Designing a minibinder against S-adenosylmethionine decarboxylase

A glutamate projects from a helix of S-adenosylmethionine decarboxylase, and the starting design, a 90-residue minibinder, surrounds its negative charge with both hydrophobic and polar side chains.

Target sequence: MKDLAPDIYRQRFVIEGYPVRPVTDTDIQEYLSGLSAVLDMTELLSPVTHQSDQYGWAGWIHWENSGAHFYAWDKPRLFFSVDIYTCKAFEPSTALRYTQEFFNTTELESREF

Starting binder sequence: GLSELERPKEALQRIMDWFENYFRQIGLDEDLFARFLEVKELIAELAENAEDPDEVYDLMRDFRDVAHAIDRNDGPDEAIEEFYDRRRNQ

In silico complex, binder last:
Amino acid sequence: MKDLAPDIYRQRFVIEGYPVRPVTDTDIQEYLSGLSAVLDMTELLSPVTHQSDQYGWAGWIHWENSGAHFYAWDKPRLFFSVDIYTCKAFEPSTALRYTQEFFNTTELESREF
Amino acid sequence: GLSELERPKEALQRIMDWFENYFRQIGLDEDLFARFLEVKELIAELAENAEDPDEVYDLMRDFRDVAHAIDRNDGPDEAIEEFYDRRRNQ
């Protein structure tokens, strides 16, 4: 894949997993607030959540250096996915550790792009 | 390093502040809210003195157990008592 702007820093990280119970809007707001702190990201907005008939809950947060989008499914199974996209470097292992502890699960997968 | 320990402490403080604001917004029972604040203050003190990230994540779990029991009305008094019992035995 061609990097169209090698002089512009971009870091993308996806964490997905099986939560042990349905994820709620308060869970997402709590999660995104802590994620901002653990990655040292400055919040420009408080976390925003929305309920969808198709997915369950969606959430996002806007940081000074981009942000994160969170999705939680109840159907066809309990599942969550968070996409982190920033122009400020962060440690993927920190995000992963925080997420693992938050959801109290070892069934997590992650990818860097 | 310092960020490896201090960042989880900041995350814990952020989560605790989030729940405090949330419980104020929904008008949590005054007596229960006072007990929540006592738990929060003790955890904040323990986290300030923590020397490794594992301790901080353990405190985070302790806090979230209490806060979620309160939020879900799932044995909040029992969860608070269990928290103090764990700390009394350490």
């Amino acid at each position: 894949m061609k990097d169209l702007a090698p002089d512009i820093y971009r870091q993308r990280f996806v964490i997905e997993g099986y939560p042990v119970r349905p994820v709620t809007d308060t869970d997402i707001q709590e999660y995104l607030s802590g994620l901002s702190a653990v990655l040292d990201m400055t919040e420009l907005l408080s976390p925003v959540t929305h309920q969808s008939d198709q997915y369950g809950w969606a959430g996002w947060i806007h940081w000074e250096n981009s942000g994160a989008h969170f999705y939680a499914w109840d159907k066809p199974r309990l599942f969550f996915s968070v996409d982190i996209y920033t122009c400020k470097a962060f440690e993927p292992s920190t995000a992963l550790r925080y997420t693992q502890e938050f959801f109290n699960t070892t069934e997590l997968e992650s990818r860097e792009f | 390093g310092l960020s490896e320990l201090e960042r989880p402490k900041e995350a814990l403080q952020r989560i605790m502040d989030w729940f405090e604001n949330y419980f104020r917004q929904i008008g949590l029972d005054e007596d229960l809210f006072a007990r929540f604040l006592e738990v929060k203050e003790l955890i904040a003190e323990l986290a300030e003195n923590a020397e490794d990230p594992d301790e901080v994540y353990d405190l985070m779990r302790d806090f979230r157990d209490v806060a979620h029991a309160i939020d879900r009305n799932d044995g909040p008094d029992e969860a608070i008592e269990e928290f103090y019992d764990r700390r009394r035995n350490q």

That glutamate is target E30. The binder's first helix follows the target surface from T26 to E43, while its third helix meets target R97, Y98, E101 and F102 and reaches across to E30, D27 and R21. Every structure and every shift in binding described here is a computed prediction, unconfirmed by measurement. Each variant is made from and compared with the parent, meaning the best design so far, which is initially the starting design.

Variant 1. R7Q+R14Y replaces two arginines on the binder's first helix. R7 lies against target V38 and forms a salt bridge with D40, while R14 rests on target S33 and A37 and pairs with E43. The modelled interaction gets much weaker, and the parent stays. The variant cannot be placed reliably on the target, so its contacts are unknown. Removing positive charge opposite acidic residues is a plausible cause, though neither change is tested alone.

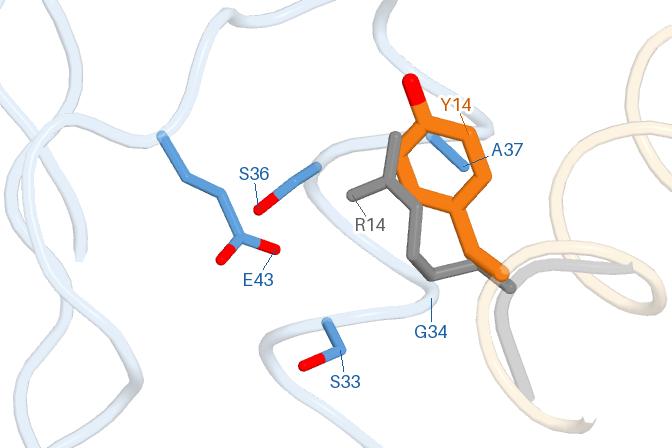
Binder change R14Y is shown with the old side chain in gray, the new one in orange, and target residues including S33, A37 and E43 in blue. These views use one predicted model apiece and draw its polar contacts as dashes; some don't hold up in repeat predictions, and the text doesn't count them.

Variant 2. R64Y+H68R alters the binder's third helix. R64 forms a salt bridge with target E30, leans on F102 and hydrogen-bonds to its backbone, and H68 hydrogen-bonds to target E30. The result is a large predicted loss, with no dependable binding geometry. The new arginine might seem to replace the lost charge, but salt bridges depend on placement, and it may be unable to do the same job from one helical turn away.

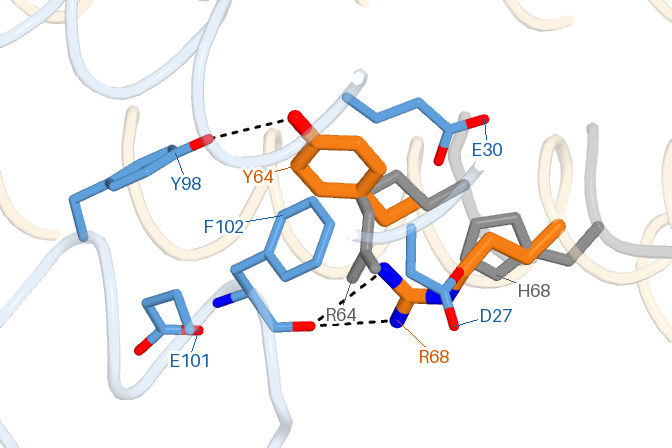
Binder changes R64Y+H68R appear beside target D27, E30 and F102.

Variant 3. R14A+Y57N shortens a side chain on each contacting helix. Binder R14 touches target S33, A37 and E43, and binder Y57 lays its ring against target R97, Y98 and E101. The variant scores far below the parent. Its position on the target is uncertain, but alanine and asparagine offer much less surface to bury, so both helices may lose support at once.

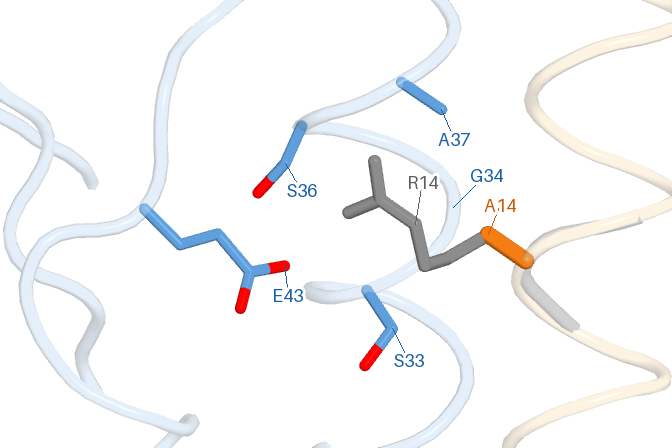
Binder change R14A is overlaid on the parent's pose near target S33, A37 and E43.

Variant 4. W18T+R64S replaces the binder tryptophan that covers target T26, Q29 and E30, along with the arginine that spans target E30 and F102. This variant is expected to be a weaker binder and is set aside. T18 reaches only E30, and S64 keeps the hydrogen bond to the F102 backbone but has no salt bridge. Binder I15 trades target E30 and G34 for F102, and binder M60 meets target Y98. These adjustments apparently fail to make up for the lost ring and charge.

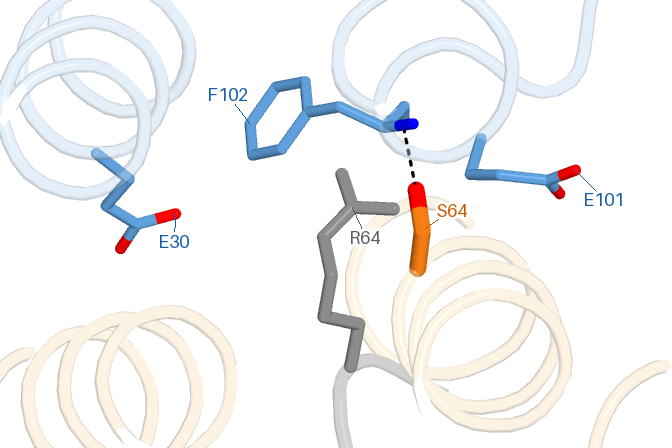
Binder change R64S is drawn with target E30, E101 and F102.

Variant 5. R64Y, now alone, puts tyrosine where the binder's arginine engages target E30 and F102. The modelled interaction gets weaker, and no trustworthy arrangement of the complex emerges. A rigid, neutral ring probably substitutes poorly for a flexible, charged chain here. The loss is smaller than in variant 2, suggesting that H68R adds a cost in that pairing.

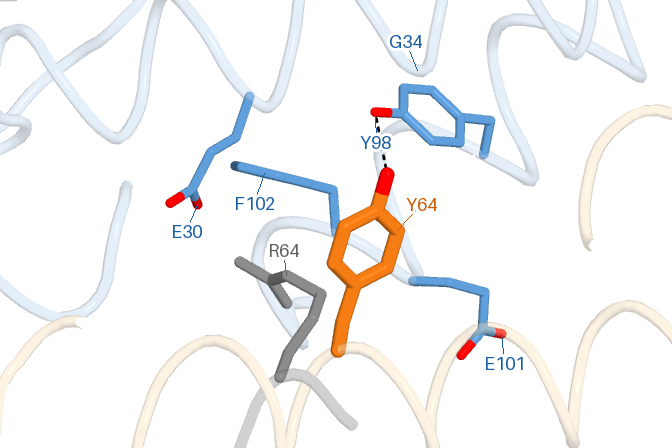
Binder change R64Y is shown among target E30, Y98, E101 and F102.

Variant 6. F19H+R64I changes two binder neighbours of target E30: F19, which lies against it, and R64, which pairs with it and also holds target F102. The variant scores about level with the parent, which is retained. H19 hydrogen-bonds to E30, I64 keeps a hydrophobic contact with F102, and binder I15, M60 and R61 pick up target F102, Y98 and N104, respectively. One reading is that the new residues divide the arginine's polar and hydrophobic duties between them, making R64 replaceable in this setting.

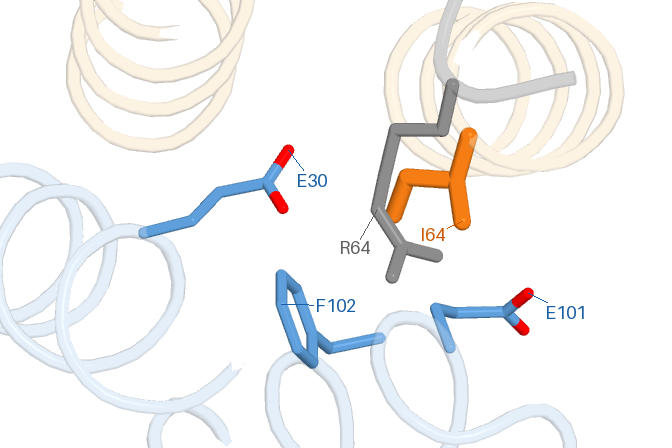
Binder change R64I appears with target E30, E101 and F102.

Variant 7. R7Y+H68Y introduces tyrosines at widely separated binder positions, where R7 contacts target V38 and D40 and H68 hydrogen-bonds to target E30. A large predicted loss follows. The model does not settle on a placement, so contacts cannot explain the result, although either ring could be awkward to accommodate.

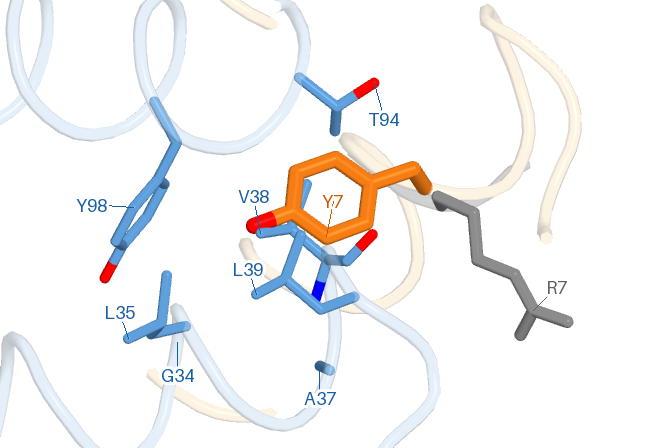
Binder change R7Y is overlaid on the parent's pose near target A37, V38 and Y98.

Variant 8. I15N+W18N makes the middle of the binder's first helix more polar. I15 sits against target E30 and G34, and W18 against target T26, Q29 and E30. The variant scores below the parent, and its contacts are unresolved. Asparagine supplies little hydrophobic surface and is a poor helix former, and either property could contribute.

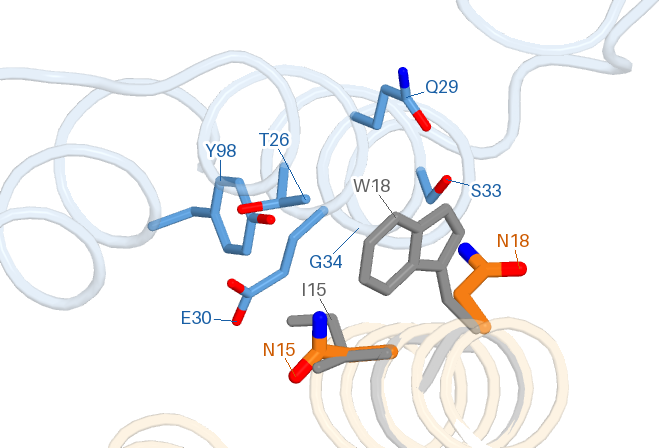
Binder changes I15N+W18N are laid onto the parent's pose beside target T26, Q29, E30 and G34.

Variant 9. F19Y+Y57Q adds a hydroxyl to the binder ring beside target E30 and removes the ring that rests on target R97, Y98 and E101. The design is expected to be a much weaker binder. With no reliable structure, the effects are hard to separate, but the shared loss of Y57 here and in variant 3 casts suspicion on that position.

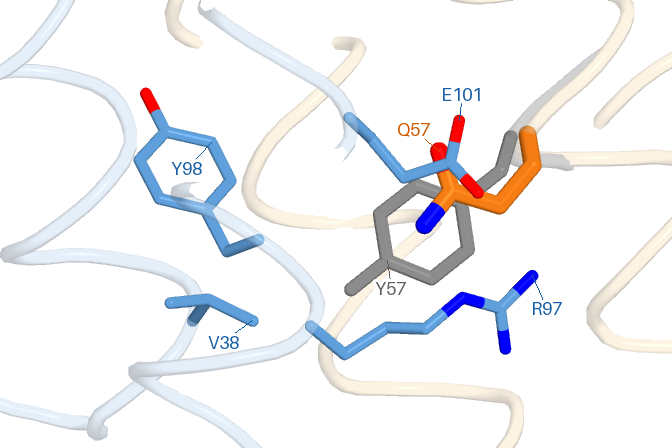
Binder change Y57Q is superimposed on the parent's pose with target R97, Y98 and E101.

Variant 10. A11L+Y22M enlarges the binder alanine facing target G34 and V38 and replaces the tyrosine touching target T26. The modelled interaction becomes far weaker, leaving the binding geometry in doubt. Alanine opposite glycine lets helices approach closely, so leucine may wedge them apart, though Y22M could also be responsible.

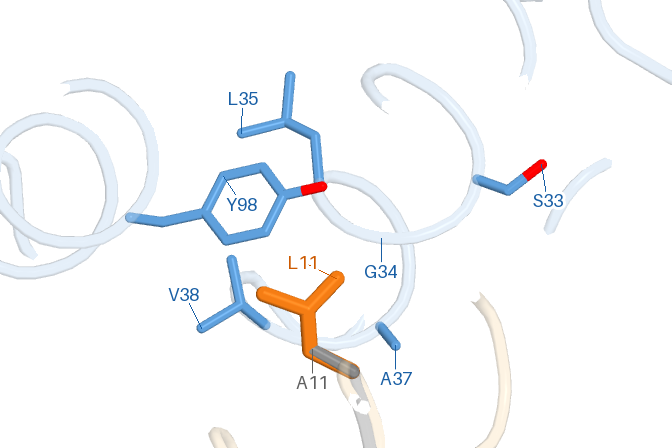
Binder change A11L is overlaid on the parent's pose opposite target G34, A37 and V38.

Variant 11. R14M+R64W substitutes hydrophobic residues for the binder arginines that pair with target E43 and E30, respectively. The predicted loss is large, so the starting design remains the parent. No new contacts can be assigned with confidence. Both salt bridges are necessarily gone, and unlike variant 6, this pair offers E30 no new polar partner at binder position 19, which may matter.

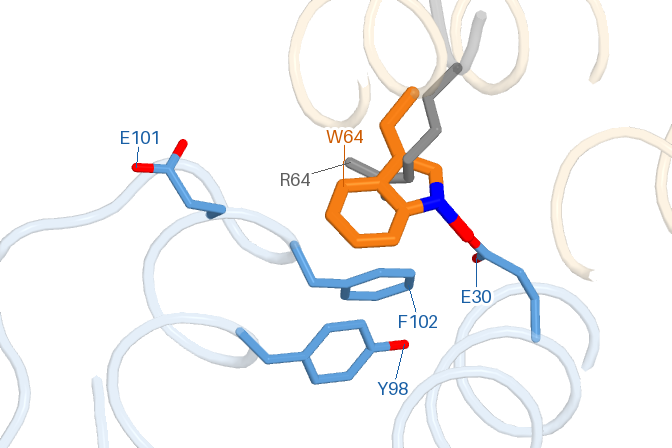
Binder change R64W is drawn beside target E30, Y98, E101 and F102.

Variant 12. P8L replaces a proline in the binder's first helix that only grazes target V38. The modelled interaction gets stronger, and this variant becomes the parent. L8 itself still makes only glancing contact with V38. Binder R7 and Y57 gain hydrogen bonds to the backbones of target V38 and Y98, respectively, while R7 gives up its salt bridge with target D40. The benefit may be indirect: proline constrains the backbone and lacks an amide hydrogen, so leucine could let the helix settle more favorably.

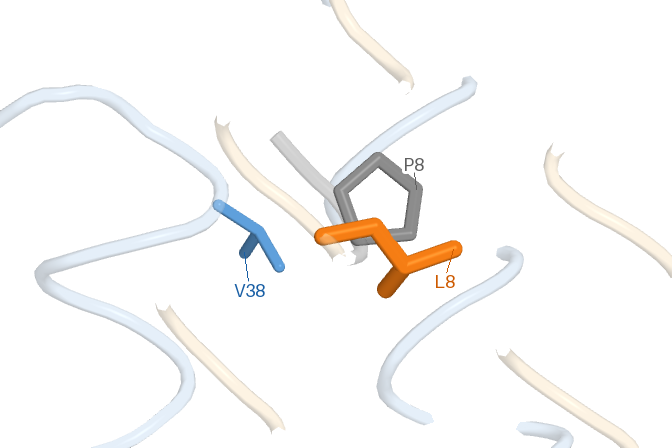
Binder change P8L is shown with target V38.

Variant 13. Y57K replaces the binder tyrosine that lies across target R97, Y98 and E101 and now also bonds to the Y98 backbone. The variant scores far below its parent and cannot be positioned with any certainty. Lysine could in principle pair with E101, but it lacks a broad ring and brings positive charge near R97. This single change gives direct support to the idea that Y57 anchors the third helix.

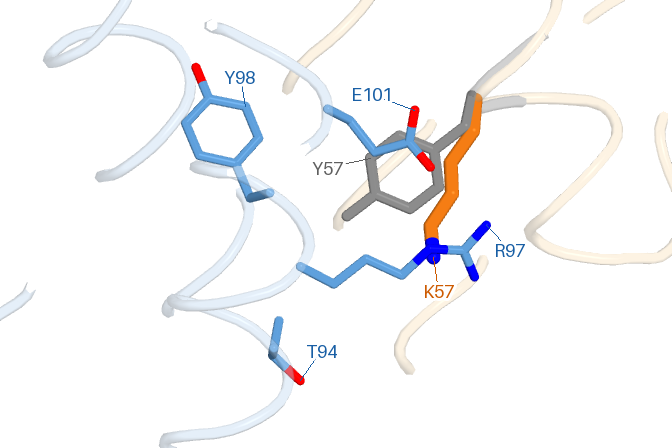
Binder change Y57K is laid onto the parent's pose near target R97, Y98 and E101.

Variant 14. L8K puts a charge where the binder's leucine just brushes target V38. The outcome is a large predicted loss, and leucine is kept. The binder adopts a different pose, in which K8 has no consistent partner on the target. A charged group may be poorly tolerated near this hydrophobic spot, though leucine's slight contact does not explain so large an effect.

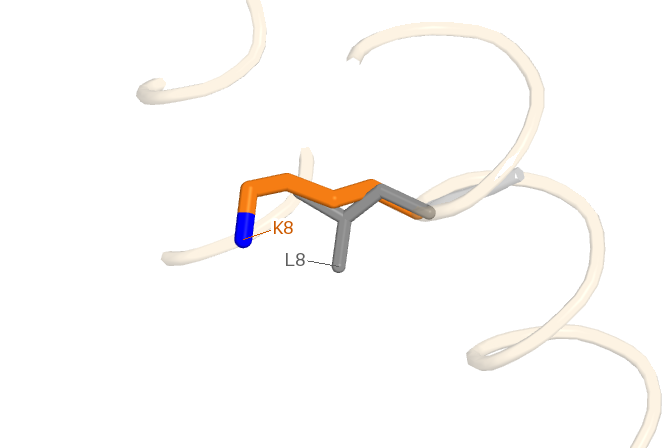
Binder change L8K is shown with the parent laid onto the variant's pose and no target residue near enough to draw.

Variant 15. Y57D+R72D adds two acidic residues to the binder's third helix. Y57 covers target R97, Y98 and E101, while R72 pairs with target D27 and lies against the like-charged R21. This variant is expected to be a far weaker binder. Its placement is unresolved, but the result fits the other Y57 replacements, and an aspartate there could also repel target E101.

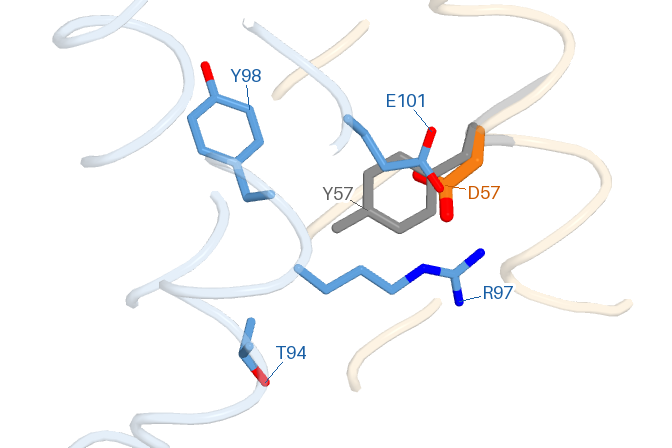
Binder change Y57D is overlaid on the parent's pose beside target R97, Y98 and E101.

Variant 16. L8Y places an aromatic ring at the binder position that skims target V38. The modelled interaction gets much weaker, so L8 again stays. Y8 touches target V38 and Y98 and hydrogen-bonds to the T94 backbone, contacts that do not account for a loss. Fitting the larger ring may disturb the rest of the interface, a reminder that added contacts need not improve a design.

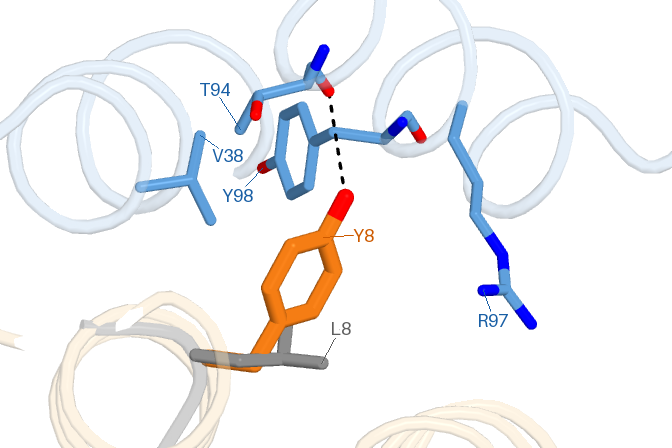
Binder change L8Y appears among target V38, T94, R97 and Y98.

Variant 17. F19R+P53E introduces a charge on each contacting helix. Binder F19 rests against target E30, and binder P53 lies at the fringe of target R97. The predicted gain is large, and both changes join P8L in the new parent. R19 forms salt bridges with target D27 and E30, and E53 forms one with R97. Binder I15 gains contact with target F102, while binder H68 loses its bond to E30, R72 its bridge to D27, and Y57 its bond to the target Y98 backbone. Matching the target's charges probably helps, as might removing another helical proline, but neither change can be credited separately.

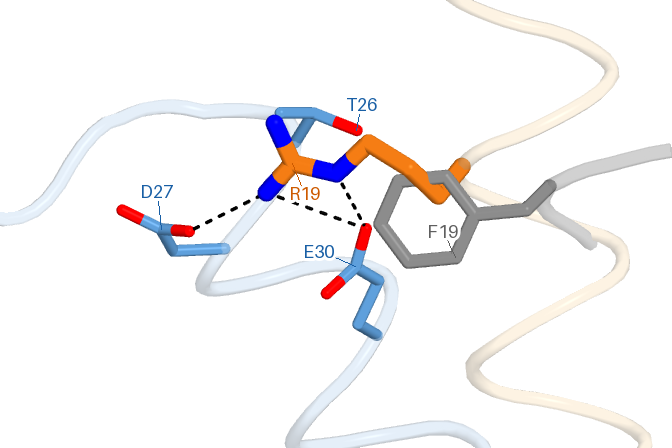
Binder change F19R is drawn with target T26, D27 and E30.

Variant 18. R72D reverses the charge of a binder arginine that sits against target R21 and now hydrogen-bonds to the P22 backbone. Predicted binding is essentially unchanged, and the parent is kept. D72 forms a salt bridge with R21, a benefit perhaps offset by losing the longer side chain's contacts. Although the parent differs, this suggests that Y57D drives the loss in variant 15.

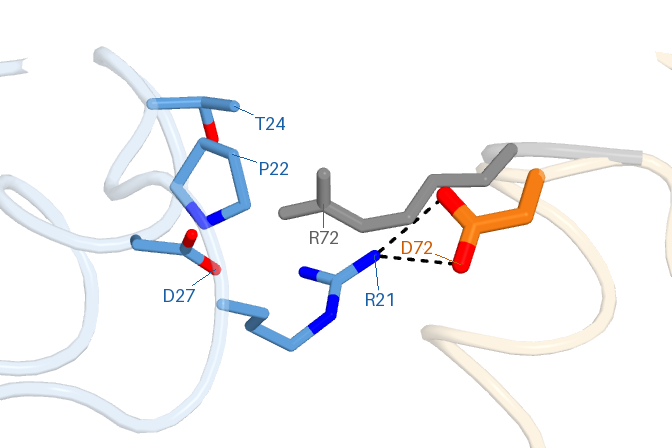
Binder change R72D is shown beside target R21, P22, T24 and D27.

The best design overall is variant 17, which carries P8L+F19R+P53E and is expected to be a much stronger binder than the starting design.

Final binder sequence: GLSELERLKEALQRIMDWRENYFRQIGLDEDLFARFLEVKELIAELAENAEDEDEVYDLMRDFRDVAHAIDRNDGPDEAIEEFYDRRRNQ

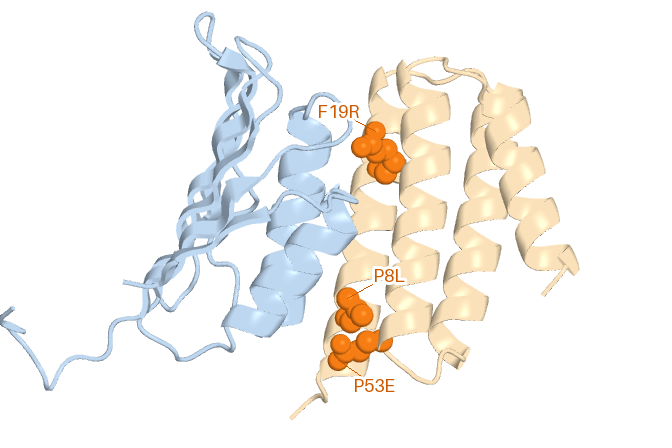
The whole final complex is shown with the target in pale blue, the binder in pale orange, and the side chains changed by P8L+F19R+P53E as orange spheres.

The predictions favor a binder that matches this target's charges around a close hydrophobic fit. Target D27 and E30 suit arginines at binder positions 19 and 64, although histidine and isoleucine together are tolerated there in the starting design. Target R97 suits acidic residues at binder positions 53 and 54, and the neighbouring surface of Y98 and E101 favors tyrosine at binder position 57, where every replacement tried accompanies a large predicted loss. On the binder's first helix, leucine is the preferred residue of those tried at position 8. Evidence from paired changes also supports keeping a small A11, hydrophobic I15 and W18, and arginines at 7 and 14, while position 72 accepts either charge. The predictions argue against proline, lysine or tyrosine at binder position 8, an aromatic ring at 64, and giving up the ring at 57.